Edits to a nanobody modeled against a bacterial 4Fe-4S binding protein

The target was a bacterial 4Fe-4S binding protein, with the sequence: MARIEIDKEFCKSCGLCVKECPKHIIQIGRTVNSKGYNVAEQTDESQCIGCKLCAIVCPDMAITVYK

The starting nanobody, numbered sequentially along its chain, was: QVQLVESGGGLVQAGGSLRLSCAASGNIYPYKVWGWYRQTPGSQRELVATIAYRDNRRAGNTNYVDSVKGRFTISGDNAKNTVYLQMSSLKPEDTAVYYCNLRAYDEYTGRIYDYWGQGTQVTVSS

A model of the two together, with the target as the first chain:
Amino acid sequence: MARIEIDKEFCKSCGLCVKECPKHIIQIGRTVNSKGYNVAEQTDESQCIGCKLCAIVCPDMAITVYK
Amino acid sequence: QVQLVESGGGLVQAGGSLRLSCAASGNIYPYKVWGWYRQTPGSQRELVATIAYRDNRRAGNTNYVDSVKGRFTISGDNAKNTVYLQMSSLKPEDTAVYYCNLRAYDEYTGRIYDYWGQGTQVTVSS
Repeated sequence: MARIEIDKEFCKSCGLCVKECPKHIIQIGRTVNSKGYNVAEQTDESQCIGCKLCAIVCPDMAITVYK
Repeated sequence: QVQLVESGGGLVQAGGSLRLSCAASGNIYPYKVWGWYRQTPGSQRELVATIAYRDNRRAGNTNYVDSVKGRFTISGDNAKNTVYLQMSSLKPEDTAVYYCNLRAYDEYTGRIYDYWGQGTQVTVSS
């Protein structure tokens, strides 16, 4: 089963991963990192298809995709 | 080994236009994202625009930061392994070193490779 992990300290809340996810299962969450950014989170990992687009598009390289 | 070479930077008056180009040497995977980033002294490198491809035959999906929407256009030519940034209505705050970035997904290993150019200076005078 595919899923993602977001490194909370690298995320800067840019929202590109939210926009690019074809399953629309990524949102900017309520967890705030040490730099004050709301960290992106995956809302329903059972729908993740492992496409890697969120990781590729992330300008801060904060996302790892597991298949 | 992929190497990226930017060109097209220079000095331009406010309101003017420049077209940046970035050519990749070597073979690149069809699943990839090109990006243009910019950096001013003392600041972190920041995203300007991306174009994402899922394969070489489909049009790329573009994204822009708000400060350049309607003024900049990113486009790609996969046959030439080249990405472009057409910059119009340039403002002094667009002054920066512009870097080309290529991220490519290797389906065999599952790895994402991250390549950067050396940068090209863009200076917009008021």

All structures were computed, and every effect on binding is a prediction rather than a measurement.

The first variant carried G110→P in the binder's CDR3, where the glycine backbone had formed a hydrogen bond with target K52. With this edit, the complex was predicted to form less readily. The variant could not be placed reliably on the target. Proline lacks an amide hydrogen and restricts backbone angles, either of which may have disrupted the bond to K52.

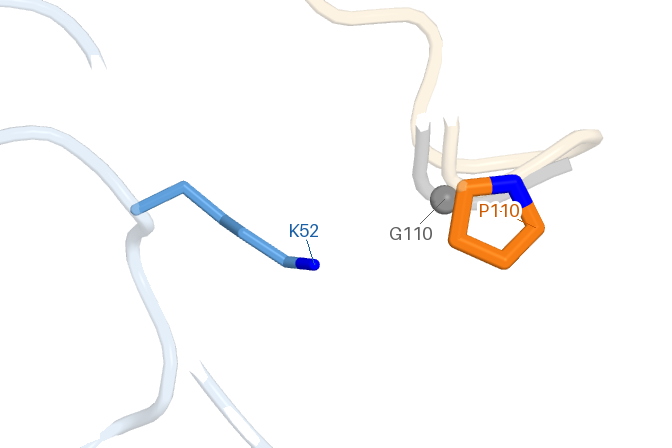
G110→P overlaid on the earlier pose near target K52, with the old residue in gray, the new one in orange and target residues in blue. Each close-up shows one of several predicted models, with close polar atoms joined by dashes; the text counts only contacts that most of the models share.

Y31→Q replaced a CDR1 tyrosine that had hydrogen-bonded to the backbone of target C51 and L53 and rested against both residues and I56. The edit left the nanobody a weaker predicted binder, with no well-defined binding position. Glutamine can also donate hydrogen bonds, but it may have been too short to reach the same backbone atoms.

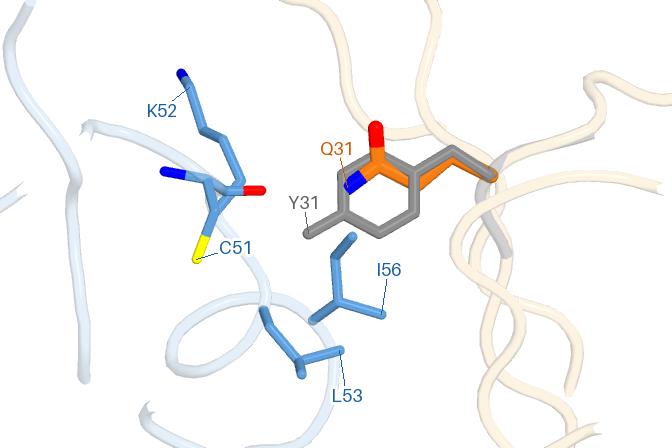
Y31→Q overlaid on the earlier pose, with target C51, K52, L53 and I56.

Y105→V + G110→S altered CDR3, where Y105 had lain against target K52 and hydrogen-bonded to K67, and G110 had bonded to K52 through its backbone. In silico, affinity was on par with the working design, which remained the starting sequence. V105 gave up the K67 bond but touched K52 and I56, S110 kept the backbone bond, and binder V33 gained contact with target V57. The new nonpolar contacts may have offset the lost bond.

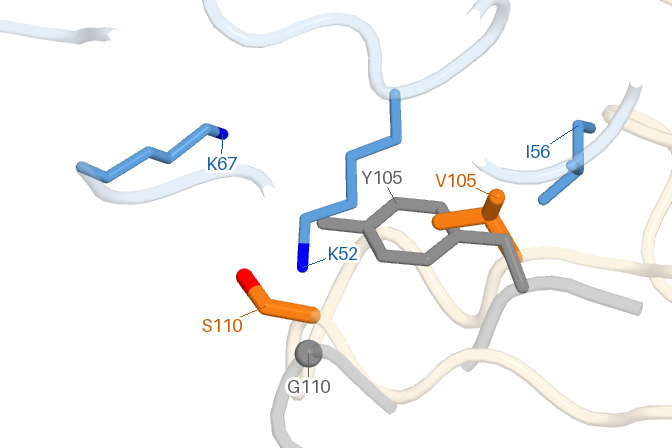
Y105→V + G110→S, with target K52, I56 and K67.

A52→V + Y105→V paired the same replacement of Y105, the neighbor of target K52 and K67, with an edit to a CDR2 alanine that had only grazed target L53. The predicted verdict was improvement, and this variant became the working design. Binder V52 lay against target E20, and V105 against I56. Both valines plausibly fitted the target's helical surface more closely, but neither was tested alone, so the gain could not be assigned to either.

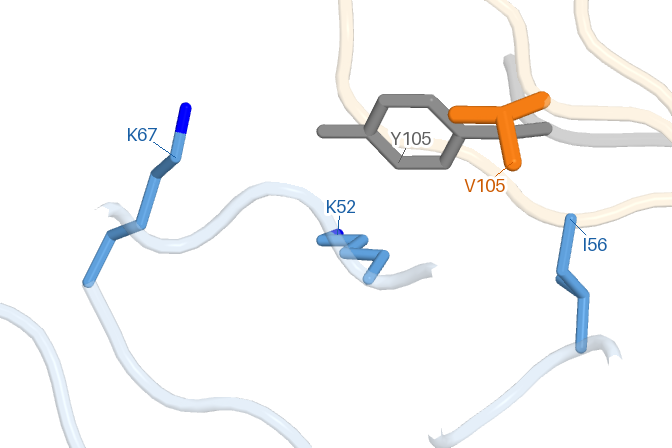
The Y105→V edit, with target K52, I56 and K67.

G110→S was then made by itself, at the glycine whose backbone bonded to target K52. The variant showed parity in computed affinity with the working design and was not carried forward. Serine preserved that bond and added no contact, suggesting that the position had room for a small side chain but gained nothing from a hydroxyl.

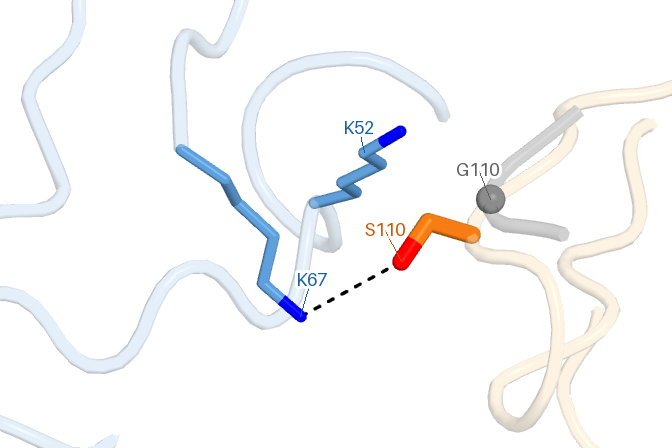
G110→S, with target K52 and K67.

R103→D changed a CDR3 arginine that had hydrogen-bonded to the backbone of target I56 and C58 while lying against I56 and M61. The complex was predicted to form far less readily, and no reliable binding arrangement emerged. Arginine can donate hydrogen bonds to backbone carbonyls, such as those left exposed where a helix ends. Aspartate is short and negatively charged, and probably could neither reach nor satisfy these groups.

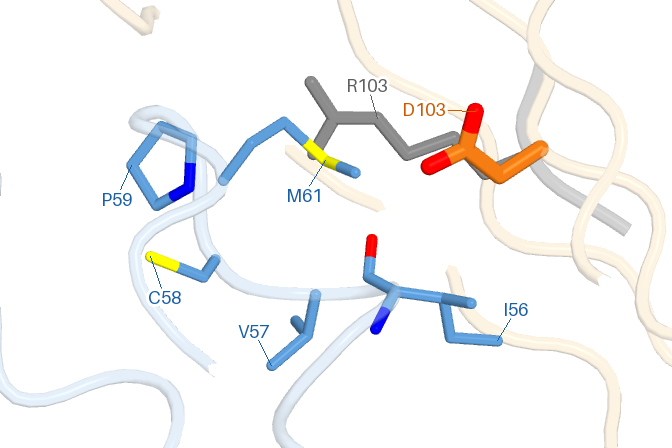
R103→D overlaid on the earlier pose, with target I56, V57, C58, P59 and M61.

I112→T was made in CDR3, where the isoleucine had sat against target K52 and I56. It left the nanobody a weaker binder in the model. Threonine touched the same residues, but binder Y31 lost its bond to target C51, binder Q44 its bond to target K12, and binder N63 its close fit against target K19. A smaller, more polar side chain may have supported I56 less well and let the interface shift.

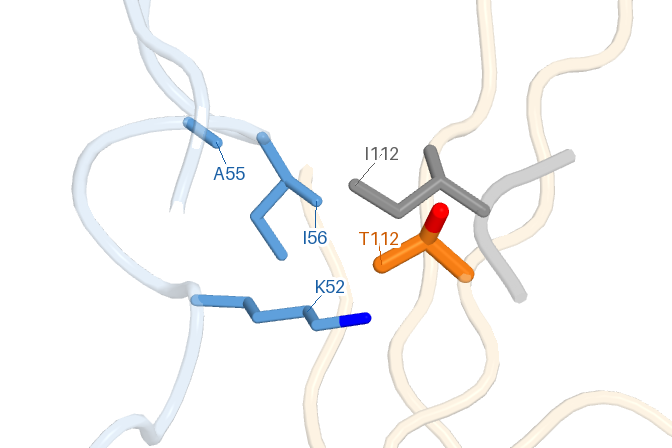
I112→T, with target K52, A55 and I56.

R103→N + D114→E replaced the arginine bonded to the backbone of target I56 and C58, along with a CDR3 aspartate that had only brushed target M61. In silico, affinity declined sharply relative to the working design. The variant had no dependable placement. Asparagine probably lacked the arginine's reach, consistent with R103→D, although the effect of D114→E was not separated.

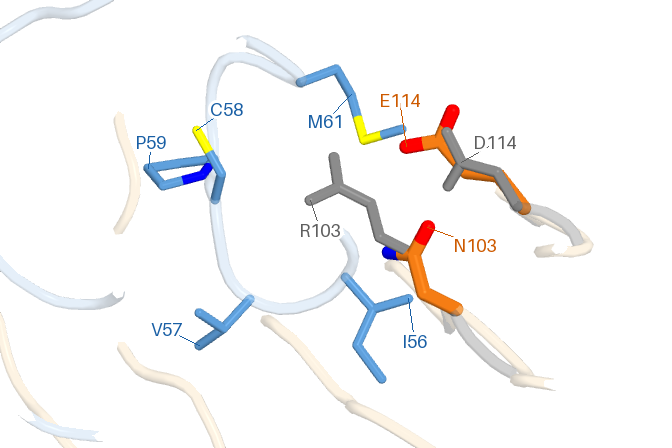
R103→N + D114→E overlaid on the earlier pose, with target I56, V57, C58, P59 and M61.

I112→K returned to the isoleucine lying against target K52 and I56. The predicted verdict was severe impairment, and the binding position became uncertain. Lysine would have put a positive charge beside target K52 and against nonpolar I56. Together with the threonine result, this suggested a need for a hydrophobic side chain.

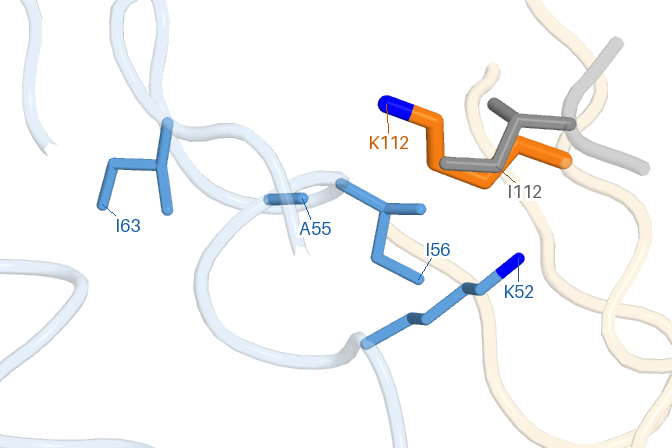
I112→K, with target K52, A55, I56 and I63.

V33→W replaced a CDR1 valine in contact with target I56. The variant showed a large loss in predicted affinity relative to the working design. No convincing complex was obtained, probably because the indole ring was too large for the space against the target helix.

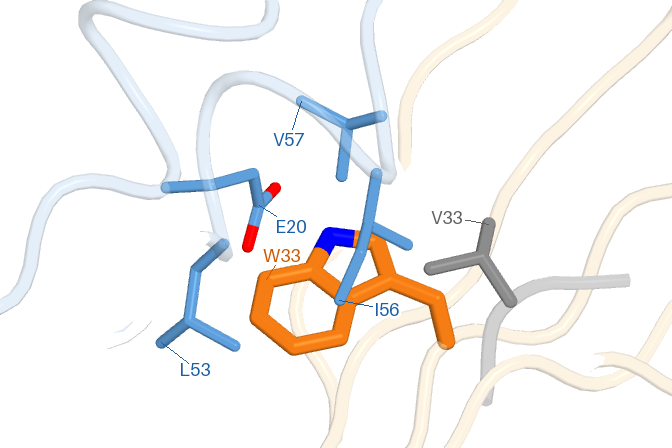
V33→W, with target E20, L53, I56 and V57.

Y31→W changed the tyrosine that touched target C51 and L53 and bonded to their backbone. With this edit, the complex was expected to form less readily. Tryptophan stayed against C51 but lost the hydrogen bonds and the contact with L53. Aromatic bulk was apparently no substitute for a donor placed at the tip of the side chain.

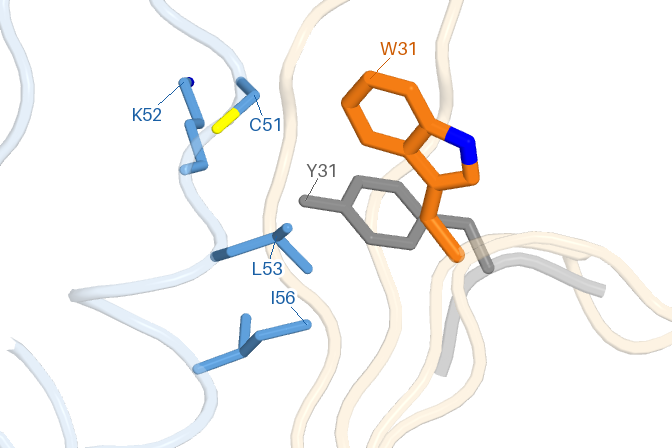
Y31→W, with target C51, K52, L53 and I56.

R54→L + R103→Q removed a CDR2 arginine that had made only glancing contact with target L53 and the CDR3 arginine bonded to the backbone of target I56 and C58. The pair left the nanobody a much weaker predicted binder, without a trustworthy position on the target. Glutamine is shorter than arginine and uncharged, so losing the R103 bonds was again a plausible cause, though R54→L may have contributed.

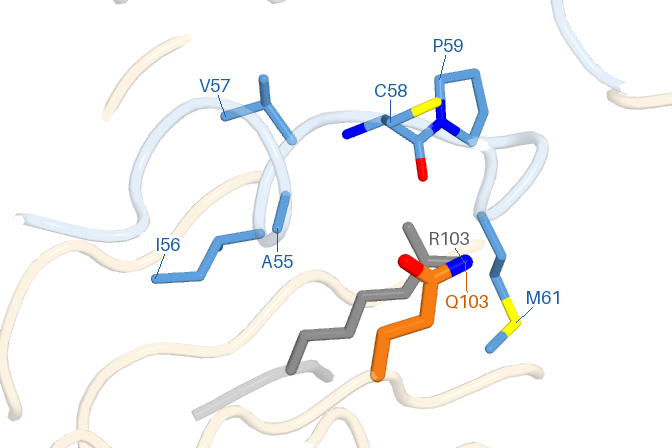
The R103→Q edit, with target A55, I56, V57, C58, P59 and M61.

G110→D was another edit at the glycine with a backbone bond to target K52. In silico, affinity improved over the working design, and the edit was carried forward. Aspartate kept the bond, lay against target K52 and K67, and formed a salt bridge with K67, although binder V52 lost contact with target E20. Since neutral serine had made no difference, the likely benefit was a negative charge beside the lysines.

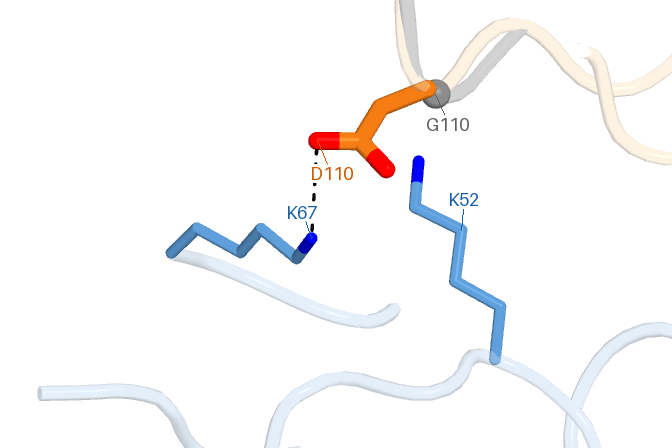
G110→D, with target K52 and K67.

Y31→R replaced the tyrosine, which in the current working design bonded to the backbone of target C51 and L53 and touched both residues and I56. The predicted verdict was improvement, and the edit joined the working design. Arginine kept the bond to C51 and lay along C51 and L53. Binder V52 regained target E20 and binder R54 met target P22, while binder Q44 lost its bond to target K12. A long side chain ending in a donor seemed to suit this site, as glutamine and tryptophan had not. The local contacts alone did not explain the advantage over tyrosine.

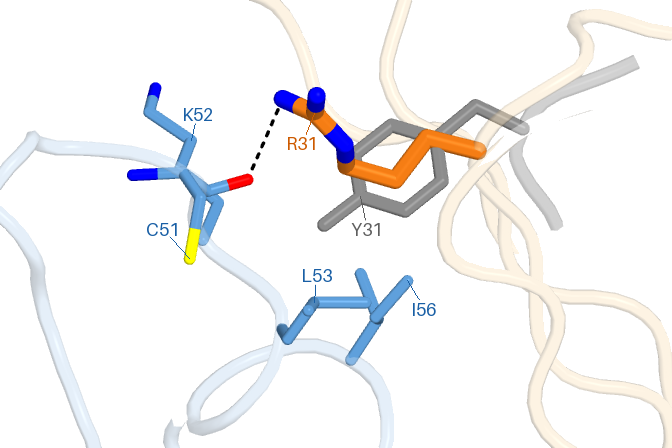
Y31→R, with target C51, K52, L53 and I56.

V105→I added a methylene group to the CDR3 valine resting against target K52 and I56. The variant showed a loss in computed affinity relative to the working design. Isoleucine touched the same residues and binder Q44 regained its bond to target K12, but binder R31 no longer lay against target C51. The extra bulk may have nudged CDR1, although simple crowding was a doubtful explanation because the larger tyrosine had been accommodated earlier.

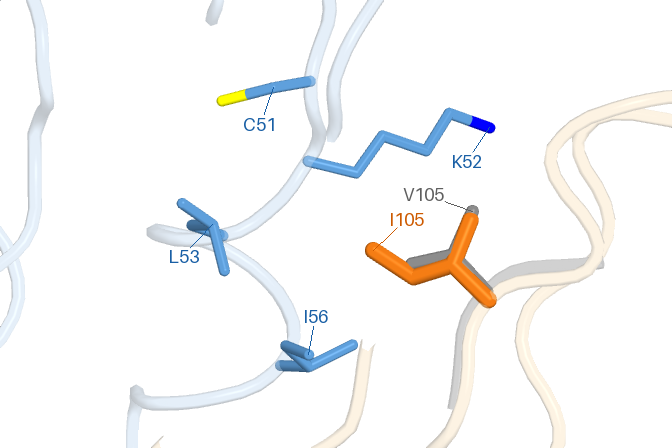
V105→I, with target C51, K52, L53 and I56.

V33→I made the same small addition to the CDR1 valine, which now touched target I56 and V57. The complex was predicted to form much less readily. Isoleucine retained both contacts and binder V52 reached target V57, but framework N63 of the binder lost its hydrogen bond to target E20. These modest changes did not account for so large a decline. Taken with the tryptophan result, it suggested that valine already filled the available space.

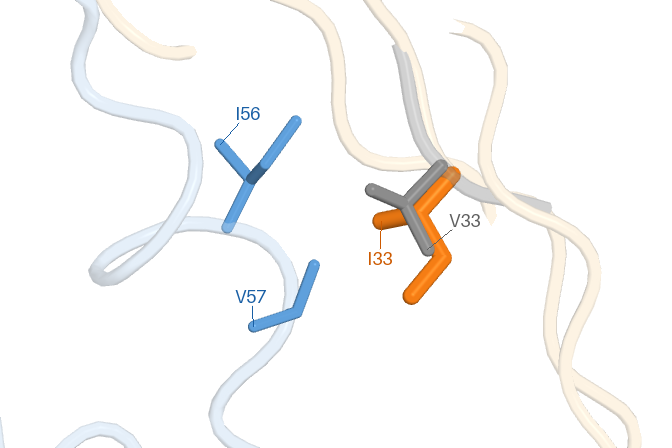
V33→I, with target I56 and V57.

V52→N replaced the binder's CDR2 valine lying against target E20. It left the nanobody a far weaker predicted binder. Asparagine kept that contact and even added a hydrogen bond to E20, so the contacts did not explain the result. One possibility was that burying a polar amide near target L53 and V57 cost more than the new bond returned.

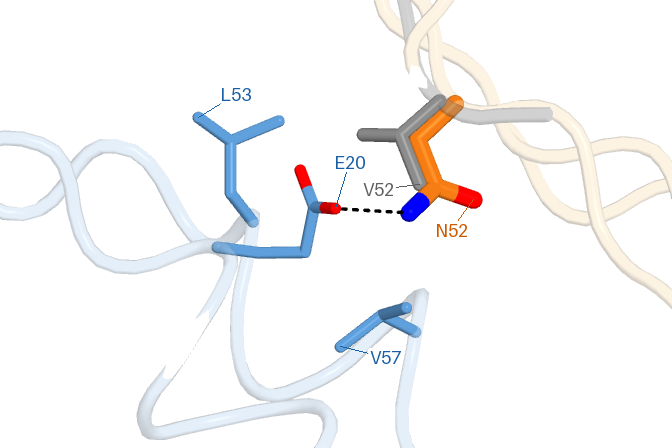
V52→N, with target E20, L53 and V57.

R31→H + Y53→V changed the CDR1 arginine that bonded to target C51 and touched C51 and L53, together with a CDR2 tyrosine that had only skimmed target L53. In silico, affinity declined steeply relative to the working design. H31 merely grazed target L53 and I56, and binder V53 made no consistent contact. Binder R54 exchanged target P22 for a salt bridge with E20, and binder N63 lost its hold on target K19. Histidine was probably too short to bond to C51, but the valine could also have unsettled CDR2.

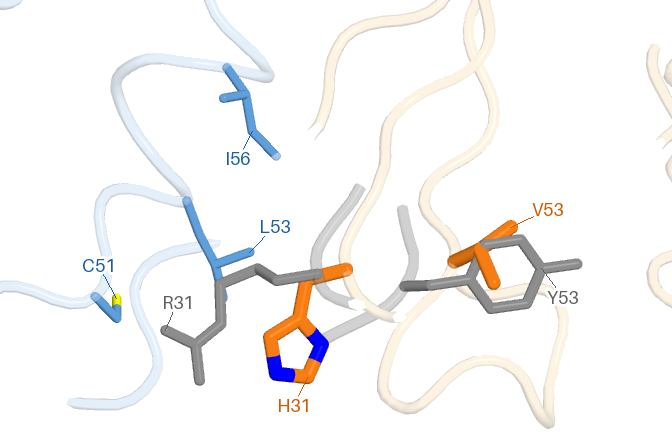
R31→H + Y53→V, with target C51, L53 and I56.

D110→V replaced the aspartate, which by now formed salt bridges with target K52 and K67 as well as the backbone bond to K52. The predicted verdict was impairment. Valine still touched both lysines but lost the salt bridges and the backbone bond, supporting the inference that these polar interactions mattered more than filling the space.

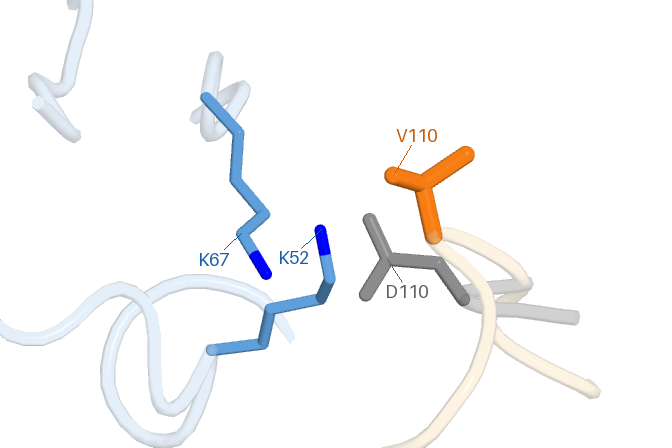
D110→V, with target K52 and K67.

The best design overall carried Y31→R + A52→V + Y105→V + G110→D. It was predicted to bind far better than the starting nanobody, and its interface was modeled with confidence. Its sequence was: QVQLVESGGGLVQAGGSLRLSCAASGNIYPRKVWGWYRQTPGSQRELVATIVYRDNRRAGNTNYVDSVKGRFTISGDNAKNTVYLQMSSLKPEDTAVYYCNLRAVDEYTDRIYDYWGQGTQVTVSS

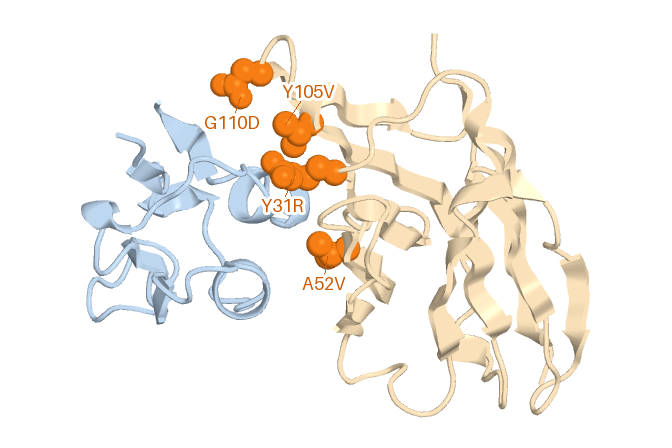
The final complex, with the target in pale blue, the binder in pale orange and side chains that differ from the start as orange spheres.

The predictions favored a binder that surrounded the target's L53 to V57 helical surface, especially I56, with closely fitted nonpolar side chains: valine at binder positions 33 and 105 and isoleucine at 112. Valine at binder position 52, against target E20, was preferred to asparagine. Around this patch they favored long hydrogen-bond donors reaching the target backbone, with arginine at 103 for C58 and arginine ahead of tyrosine at 31 for C51. At 110 they favored aspartate, which kept the backbone bond and paired with target K52 and K67. Framework residues completed the modeled interface, with binder Y37 and L47 against target P59 and binder N61, T62 and N63 along the helix bearing target L16, K19 and E20, although these were never varied.

The predictions argued against enlarging binder V33 or going from valine to isoleucine at 105, against polar side chains at 52 or 112, and against proline or valine at 110. They also disfavored glutamine or tryptophan at 31 and every variant that replaced R103. An added hydrogen bond or a conservative substitution was no assurance of better predicted binding on this target.